Client: The target is segregation and condensation protein B from an unclassified Planctomycetota bacterium: MRDVPERVKRIVEALLFSSDRPISSARLAELSEAADGREARRAARQLQAEYQAEGRAFAIEEIAGGFQLLSRPEFAPWVSRLHNRQQQETLSKAALETLAIVAYRQPITRAEIEDIRGVQCGHILRSLVERRMLKVAGRSSELGRPLLYATTRYFLEAFGLRSLRDLPQRKEFGPPPQDAERPGEGEDDDGRQHEEEQEQEHEHEQQSGEQ

The starting minibinder is: MNKVEILAISYILAAKGNPIPDPEIHKIVKELKEAYDKGDYEKMEEILKKNEEKLDKYFSKYLR

Structure prediction before any mutation:
């Protein structure tokens, strides 16, 4: 892997430092002097290698198909005291359970979710859509053409996942033969779930903060 | 997915989104994830029965 020009690396560093959300390699390339998303990605990875070698308190992580500069988790005891109160959105236990089901079984209907949970979830699904954690991904071909739900890029950002492949994977005895049991295989197999992500896949990237 | 699996995933996801400064909670979630990765549903259920209230209290800031 060739070194990236120092100026490109400095610009990418400034962009990641200034952002509170992941930035895709394609977006980094658009905003910097990198030749393309591959060079921007190399810059981010070289920066992370430097930070690790120097023992810095922060690192560049790949989240939701982009890159984000974050403090290392081992410093959470101190960093969390800097932030004395919780001020971000919170999810009820019922909402988190519903979200987990969709993450693993998407695309999925309300009736299917209710069958799994054993309780009605219409209000929860509406709330999760309003919070941008879920989206309507289409309609089922079943009688009544019920809505199909799926997770969003914002879901990946909120849970610090690179893609749905980072969901906790089941280790059942034997390999899972069914796609329905494979976590993270929704529409964003490499962190993509929207058309703009697919247009940039060939090197780069998803826009940070895009749903 | 059954209720044990759903609940385990819920806590593992909550922990992935938020670094856990509390070492006891961190250890509980780590053991839960290890049991989930192995498909050890009896172990998952044991961990959850012992710790669900504690986990709920800890994550209430992230689960409301």
């Amino acid at each position: 892997m060739r070194d990236v020009p120092e100026r490109v690396k400095r610009i990418v560093e400034a962009l990641l430092f200034s952002s509170d959300r992941p930035i895709s390699s394609a977006r980094l390339a658009e905003l910097s002097e990198a030749a393309d998303g591959r060079e921007a990605r190399r810059a981010a990875r070289q920066l992370q290698a430097e930070y690790q070698a120097e023992g810095r308190a922060f690192a560049i992580e790949e989240i939701a198909g982009g890159f984000q500069l974050l403090s290392r988790p081992e410093f959470a005891p101190w960093v969390s005291r800097l932030h004395n109160r919780q001020q971000q959105e919170t999810l009820s236990k019922a909402a988190l359970e519903t979200l987990a089901i969709v993450a693993y079984r998407q695309p999925i209907t309300r009736a299917e979710i209710e069958d799994i949970r054993g309780v009605q979830c219409g209000h929860i699904l509406r709330s999760l859509v309003e919070r941008r954690m879920l989206k309507v991904a289409g309609r089922s071909s079943e009688l009544g053409r019920p809505l199909l739900y799926a997770t969003t890029r914002y879901f990946l950002e909120a849970f610090g996942l690179r893609s749905l492949r980072d969901l906790p994977q089941r280790k059942e005895f034997g390999p899972p033969p069914q796609d329905a049991e494979r976590p993270g295989e929704g529409e964003d197999d490499d962190g993509r779930q929207h058309e703009e992500e697919q247009e940039q896949e060939h090197e780069h990237e998803q826009q940070s903060g895009e749903q | 997915m059954n209720k044990v699996e759903i609940l385990a995933i819920s806590y593992i996801l909550a922990a992935k989104g938020n670094p856990i400064p509390d070492p006891e909670i961190h250890k509980i979630v780590k053991e839960l994830k290890e049991a989930y990765d192995k498909g050890d549903y009896e172990k998952m259920e044991e961990i959850l029965k012992k710790n669900e209230e504690k986990l709920d209290k800890y994550f209430s800031k992230y689960l409301r």

Consultant: All structures and binding effects here are computed estimates, untested by experiment.

Client: Would a design with tryptophan in place of Ile6, asparagine in place of Leu7 and aspartate in place of Gly39 be predicted to bind more weakly than the starting baseline, or more strongly?

Consultant: Much more weakly, most likely. The binder's Ile6 rests against the target's Glu97 and Ile101, while Leu7 only grazes the target and Gly39 makes no lasting contact. The variant has no reliable predicted placement. Tryptophan may be too bulky, though the other mutations could also contribute.

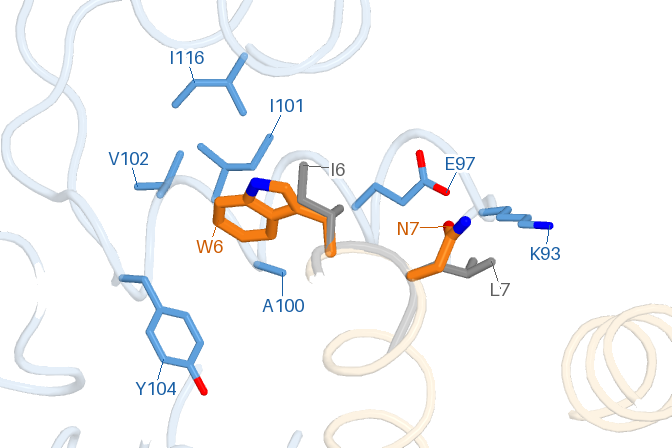
Trp6 and Asn7 overlaid on the baseline pose near target Lys93, Glu97 and Ile101, with old side chains gray, new ones orange and target residues blue. In every panel, a dashed line is a polar contact in that particular model; a bond that most other predictions lack is treated as absent in the text.

Client: Would phenylalanine in place of Ile9, lysine in place of Pro21 and lysine in place of Leu63 be a gain or a loss?

Consultant: A large predicted loss, with no dependable pose. In the baseline, Ile9 meets the target's Ala100 and Tyr104, Pro21 meets its Pro77, and Leu63 forms a backbone hydrogen bond with its Leu91. Added bulk or charge could disturb these sites.

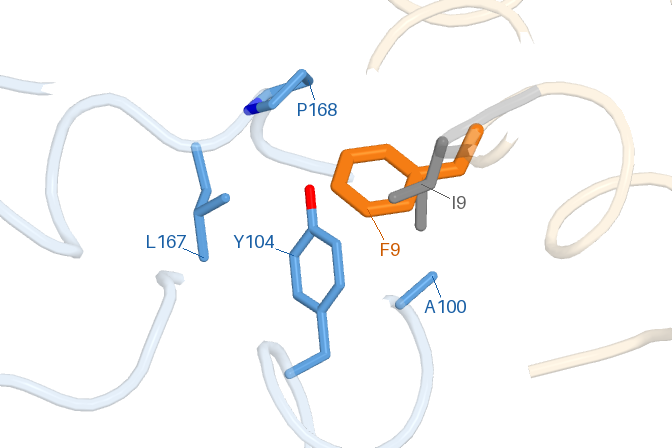
Phenylalanine at binder position 9, with target Ala100 and Tyr104.

Client: What happens to binding with aspartate in place of Glu52?

Consultant: Predicted binding stays put. The shorter acid keeps the salt bridge to the target's Lys93, but the binder shifts. Its Leu7 now reaches Lys93, while its Asp56 loses a salt bridge there, Ile9 leaves target Ala100 and Tyr41 loses a hydrogen bond to target Arg170. Either acid seems acceptable, and the baseline stands.

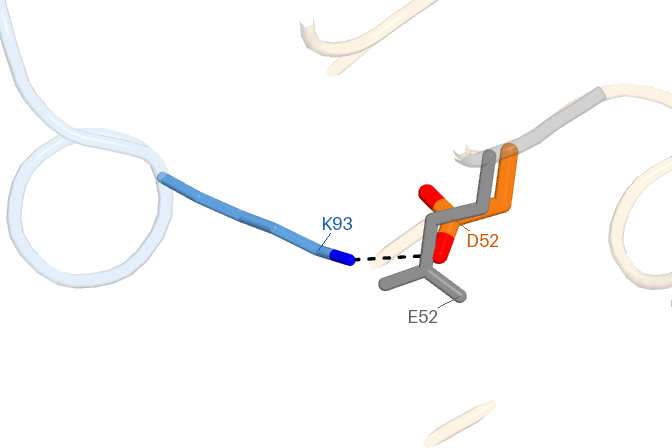
Aspartate at binder position 52, with target Lys93.

Client: Were the binder to carry phenylalanine in place of both Ile6 and Ile9, and leucine in place of Tyr62, how would it fare?

Consultant: Likely worse than the baseline, and in a different pose. Phe6 trades the target's Glu97 and Ile101 for a hydrophobic patch including Leu96, Phe155 and Phe159. Phe9 leaves target Tyr104 for Glu97, and the backbone hydrogen bond from position 62 moves from target Leu91 to Asp166. The larger rings may not fit the original arrangement.

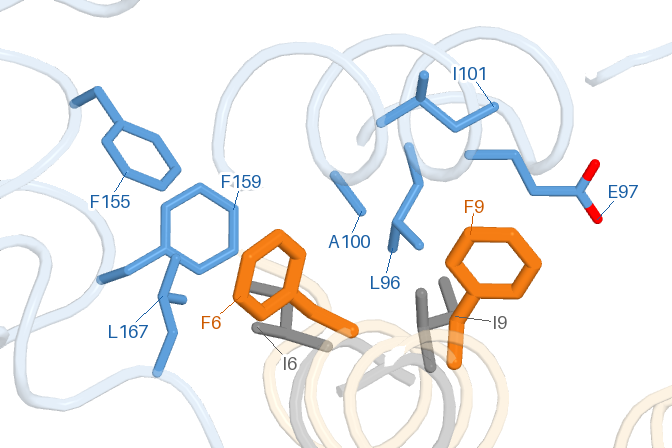
Phe6 and Phe9 near target Glu97, Ala100 and Phe159, with the old binder overlaid on the new pose.

Client: With only phenylalanine in place of Tyr62, would the binder be expected to hold on more firmly?

Consultant: No, about as firmly as before, by prediction. Chemically, only a hydroxyl goes, yet the pose shifts and residue 62 loses its backbone hydrogen bond to the target's Leu91. That bond appears dispensable.

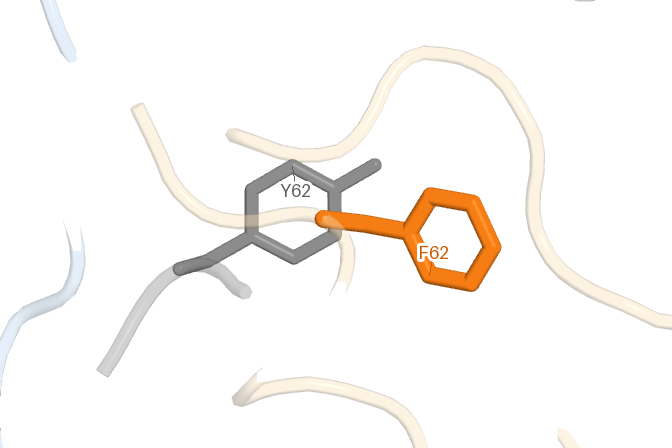
Phenylalanine at binder position 62, with the old binder overlaid on the new pose and no target residue close enough to draw.

Client: Would glutamate in place of Tyr62, methionine in place of Leu63 and phenylalanine in place of Arg64 make predicted binding weaker or stronger?

Consultant: Probably neither; roughly equal. Both backbone bonds to the target's Leu91 disappear, and Met63 instead lies against its Leu91, Ala95 and Arg131. Glu62 and Phe64 find no stable partner. As the binder shifts, its Ser10 gains a hydrogen bond to the backbone of target Leu96, while Glu52 loses its salt bridge. These changes may offset each other, and we keep the starting design.

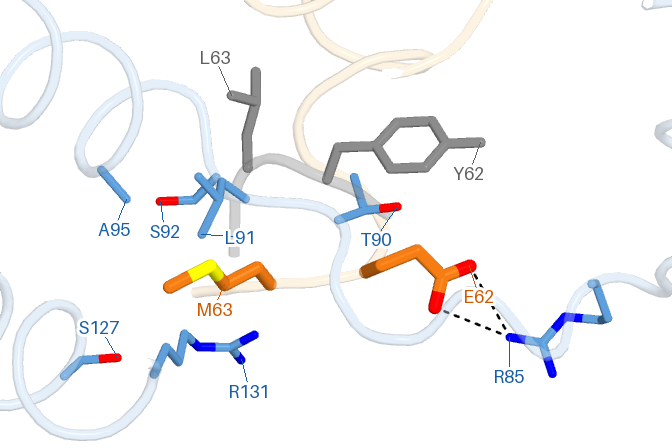
Met63 and Glu62 with target Leu91, Ala95 and Arg131, with the old binder overlaid on the new pose.

Client: Is valine in place of Ser10, with serine in place of Asp56 and lysine in place of Leu63, a gain or a loss?

Consultant: A large predicted loss, leaving the binder's placement uncertain. Ser10 only brushes the target, but Asp56 pairs with its Lys93, and serine lacks that charge. Lysine at 63, near target Leu91, has now appeared in two heavy losses, though never alone.

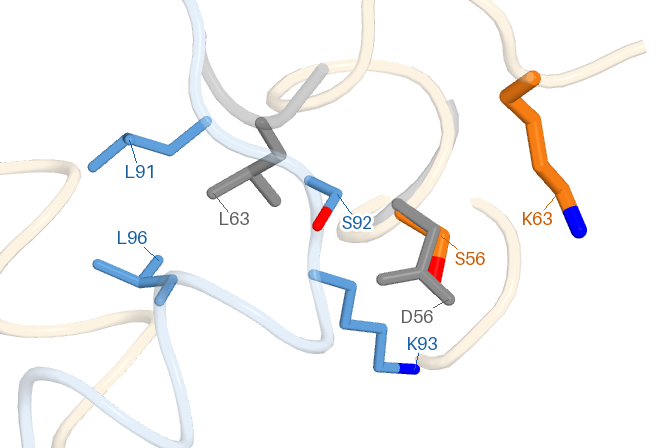
Lys63 and Ser56 overlaid on the baseline pose near target Leu91 and Lys93.

Client: Suppose I introduce arginine in place of Glu52. What happens?

Consultant: Predicted binding decreases sharply, and no credible pose emerges. Glutamate and aspartate both pair with the target's Lys93, whereas arginine brings a like charge. Since the design with Met63 loses this bridge without apparent harm, repulsion probably matters beyond the missing bridge.

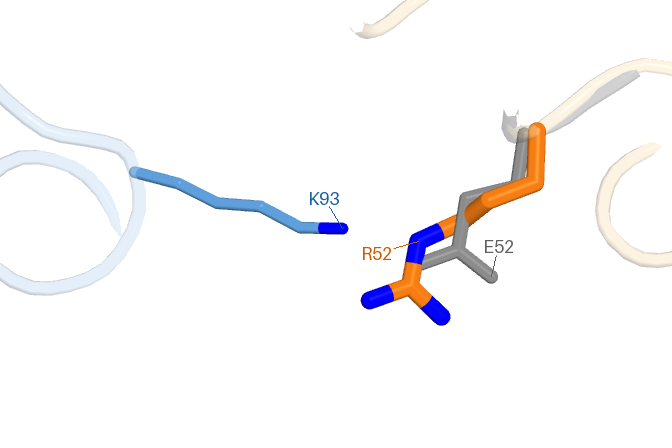
Arg52 overlaid on the baseline pose beside target Lys93.

Client: How would the binder fare with glutamate in place of Leu7, phenylalanine in place of Lys16 and glutamate in place of Asp37?

Consultant: Likely better, and this becomes the baseline. Leu7 hardly reaches the target's Lys93, but Glu7 forms a salt bridge with it. Lys16 lies against target Leu161, and Phe16 adds Phe159, plausibly a good hydrophobic match. Glu37 turns a marginal contact into one with target Pro168. The binder's Leu13 also gains target Phe155, although Pro21 leaves target Pro77. No one mutation can take the credit.

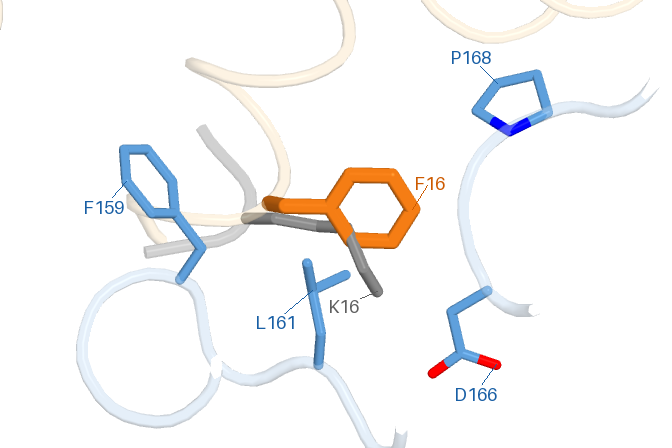
Phenylalanine at binder position 16, with target Phe159 and Leu161.

Client: With leucine in place of Glu5, glutamate in place of Asp56 and serine in place of Arg64, would the modelled binder hold on more firmly?

Consultant: No, far less firmly, according to the prediction. Leu5 touches the target's Phe173 but gives up the salt bridge to Arg170. Glu56 keeps its charge yet loses target Lys93, and residue 64 remains peripheral. Losing two ion pairs together is a plausible cause.

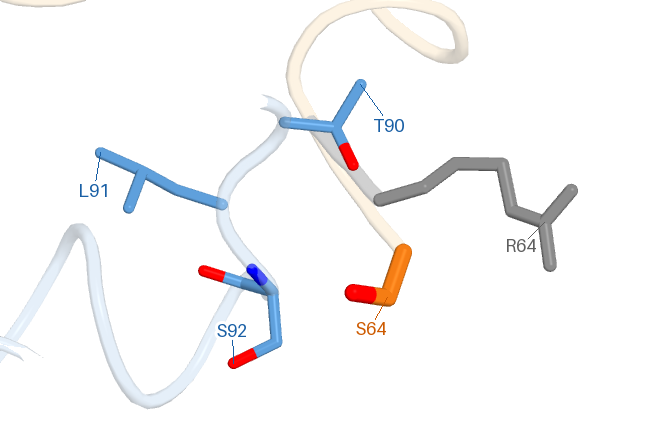
Serine at binder position 64, with target Thr90, Leu91 and Ser92.

Client: Would alanine in place of Pro19 make computed binding weaker or stronger?

Consultant: Much weaker, most likely, with no trustworthy pose. Pro19 sits in a binder loop against the target's Pro73 and Ala76. Alanine offers less surface and frees the backbone, so the proline may both make contact and hold the loop's shape.

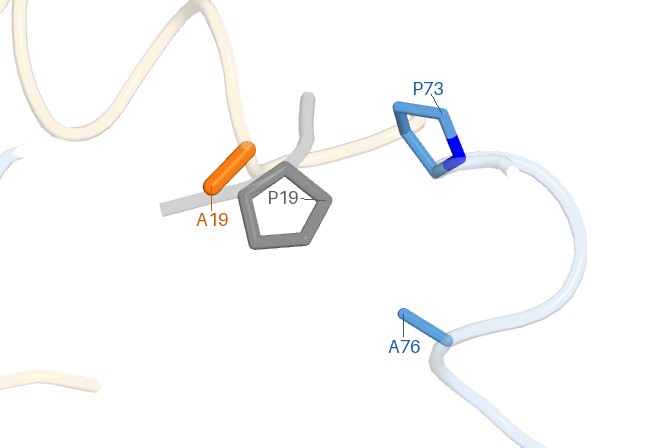
Ala19 overlaid on the baseline pose near target Pro73 and Ala76.

Client: Would valine in place of Ile6 be a gain or a loss?

Consultant: A predicted gain, and we carry it forward. One carbon shorter, valine keeps the target's Glu97 and Ile101 but releases Ile116. The binder's Met1 moves from Ile101 to Ile116, and its Ser10 gains Glu97, while Phe16 loses target Phe159. The smaller side chain may let the first helix settle better, consistent with the poorer designs carrying aromatic rings here.

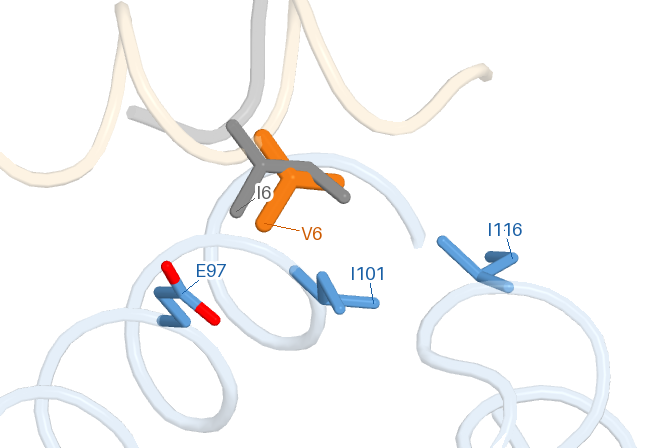
Valine at binder position 6, with target Glu97, Ile101 and Ile116.

Client: What happens with glutamate in place of Leu13, alanine in place of Lys33 and asparagine in place of Asp56?

Consultant: Predicted binding decreases steeply, and the pose becomes unreliable. Leu13 nestles among the target's Leu99, Ala100, Phe155 and Phe159, where burying a charge should be costly. That is my main suspect, but the mutations also remove the side chain touching target Pro168 and the charge pairing with its Lys93.

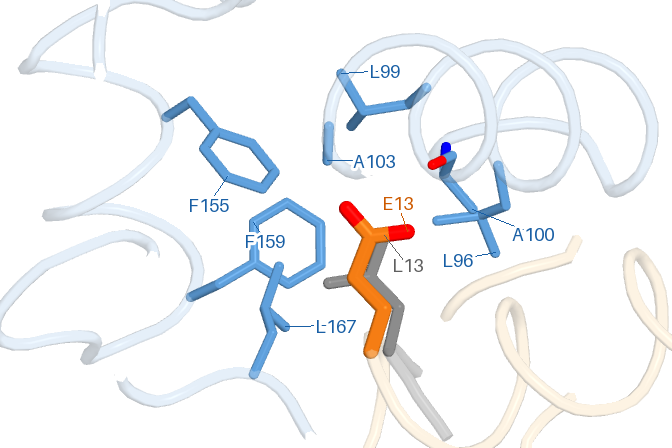
Glutamate at binder position 13, with target Leu99, Ala100, Phe155 and Phe159.

Client: Were it to carry leucine in place of Ile9, asparagine in place of Tyr11 and isoleucine in place of Pro21, how would it compare?

Consultant: Likely better, so all three join the baseline. Leu9 keeps the target's Tyr104 but leaves Ala100, and Asn11 drops tyrosine's hydrogen bond to Lys93. Ile21 restores contact with target Pro77, and the binder's Phe16 regains target Phe159, while Asp56 loses its salt bridge. Better hydrophobic fit may outweigh the lost polar contacts, though the individual effects are unresolved.

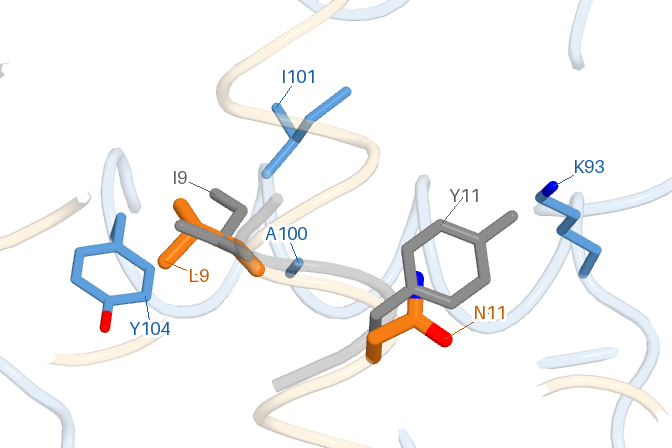
Leu9 and Asn11, with target Lys93, Ala100 and Tyr104.

Client: Would methionine in place of Glu5, glycine in place of Phe16 and asparagine in place of Asp56 be expected to give a firmer hold?

Consultant: No, a far looser one is predicted, without a settled pose. Methionine cannot form the salt bridge to the target's Arg170. Glycine removes the ring lying against its Phe159, Leu161 and Leu167, and may destabilize the binder's helix. Asp56 now only skims target Lys93, so it seems the least likely cause.

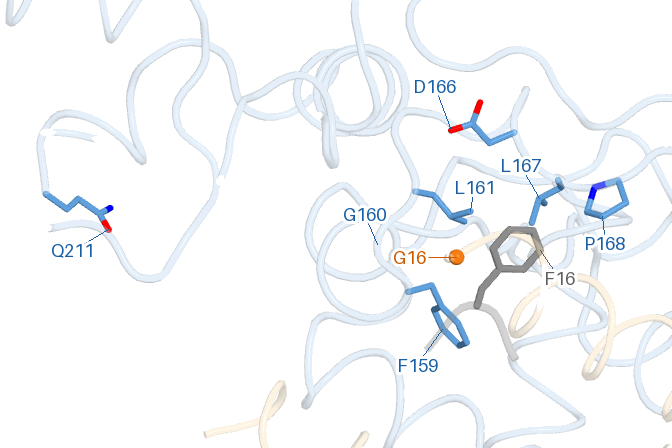
Glycine at binder position 16, with target Phe159, Leu161 and Leu167.

Client: Would a design with phenylalanine in place of Ser10, proline in place of Ala15 and leucine in place of Gly17 be predicted to bind more weakly or more strongly?

Consultant: Much more weakly, most likely, with no convincing placement. Ser10 fits against the target's Leu96 and Glu97, and Gly17 just brushes its Ala158 and Phe159, so larger residues could crowd both sites. Ala15 has no regular target partner, but proline could break its helix.

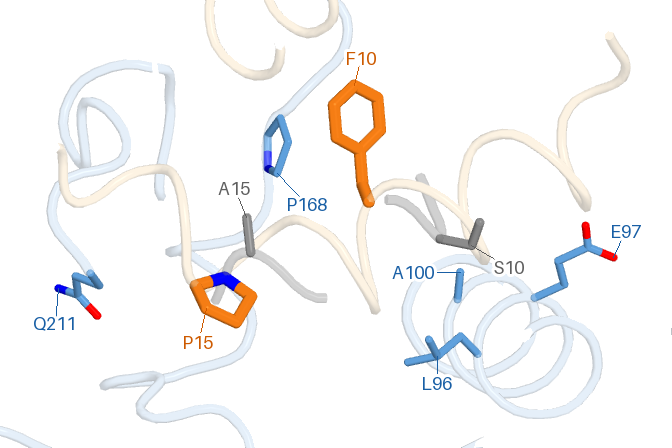
Phe10 and Pro15 overlaid on the baseline pose, with target Leu96, Glu97 and Pro168.

Client: Which design is best overall?

Consultant: The one combining Val6, Glu7, Leu9, Asn11, Phe16, Ile21 and Glu37. It has a confidently modelled interface and far better predicted binding than the start: MNKVEVEALSNILAAFGNPIIDPEIHKIVKELKEAYEKGDYEKMEEILKKNEEKLDKYFSKYLR

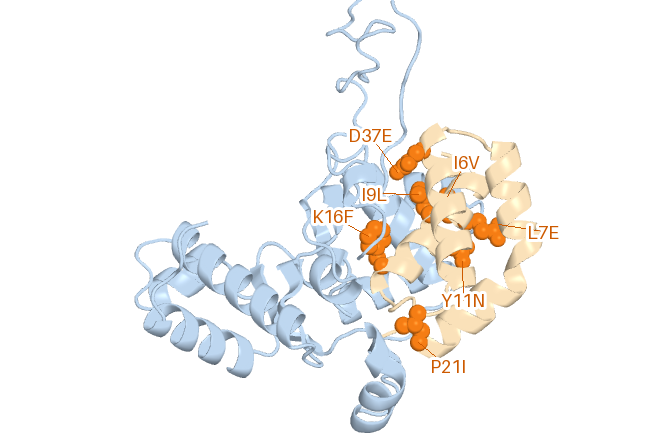
The final complex, with the target pale blue, the binder pale orange and mutated side chains as orange spheres.

Client: What does this target want from a binder?

Consultant: The predictions favor a first helix with well-sized hydrophobic side chains: Val6 against target Ile101, Leu9 against Tyr104, Leu13 against Leu99, Phe155 and Phe159, and Phe16 against Phe159, Leu161 and Leu167. In the following loop, they favor Pro19 beside target Pro73 and Ala76, with Ile21 reaching Pro77.

Around that core, they favor acids facing the target's basic residues: Glu7 and Glu52 for Lys93, and Glu5 for Arg170, which the binder's Tyr36 and Tyr41 also hydrogen-bond. Position 62 tolerates change.

The clearest things to avoid, each shown by a single mutation, are arginine at 52 and alanine at 19. Combined mutations also caution against aromatic bulk at 6, 9 or 10, charge at 13, losing the acid at 5 or the ring at 16, proline within the first helix and lysine at 63.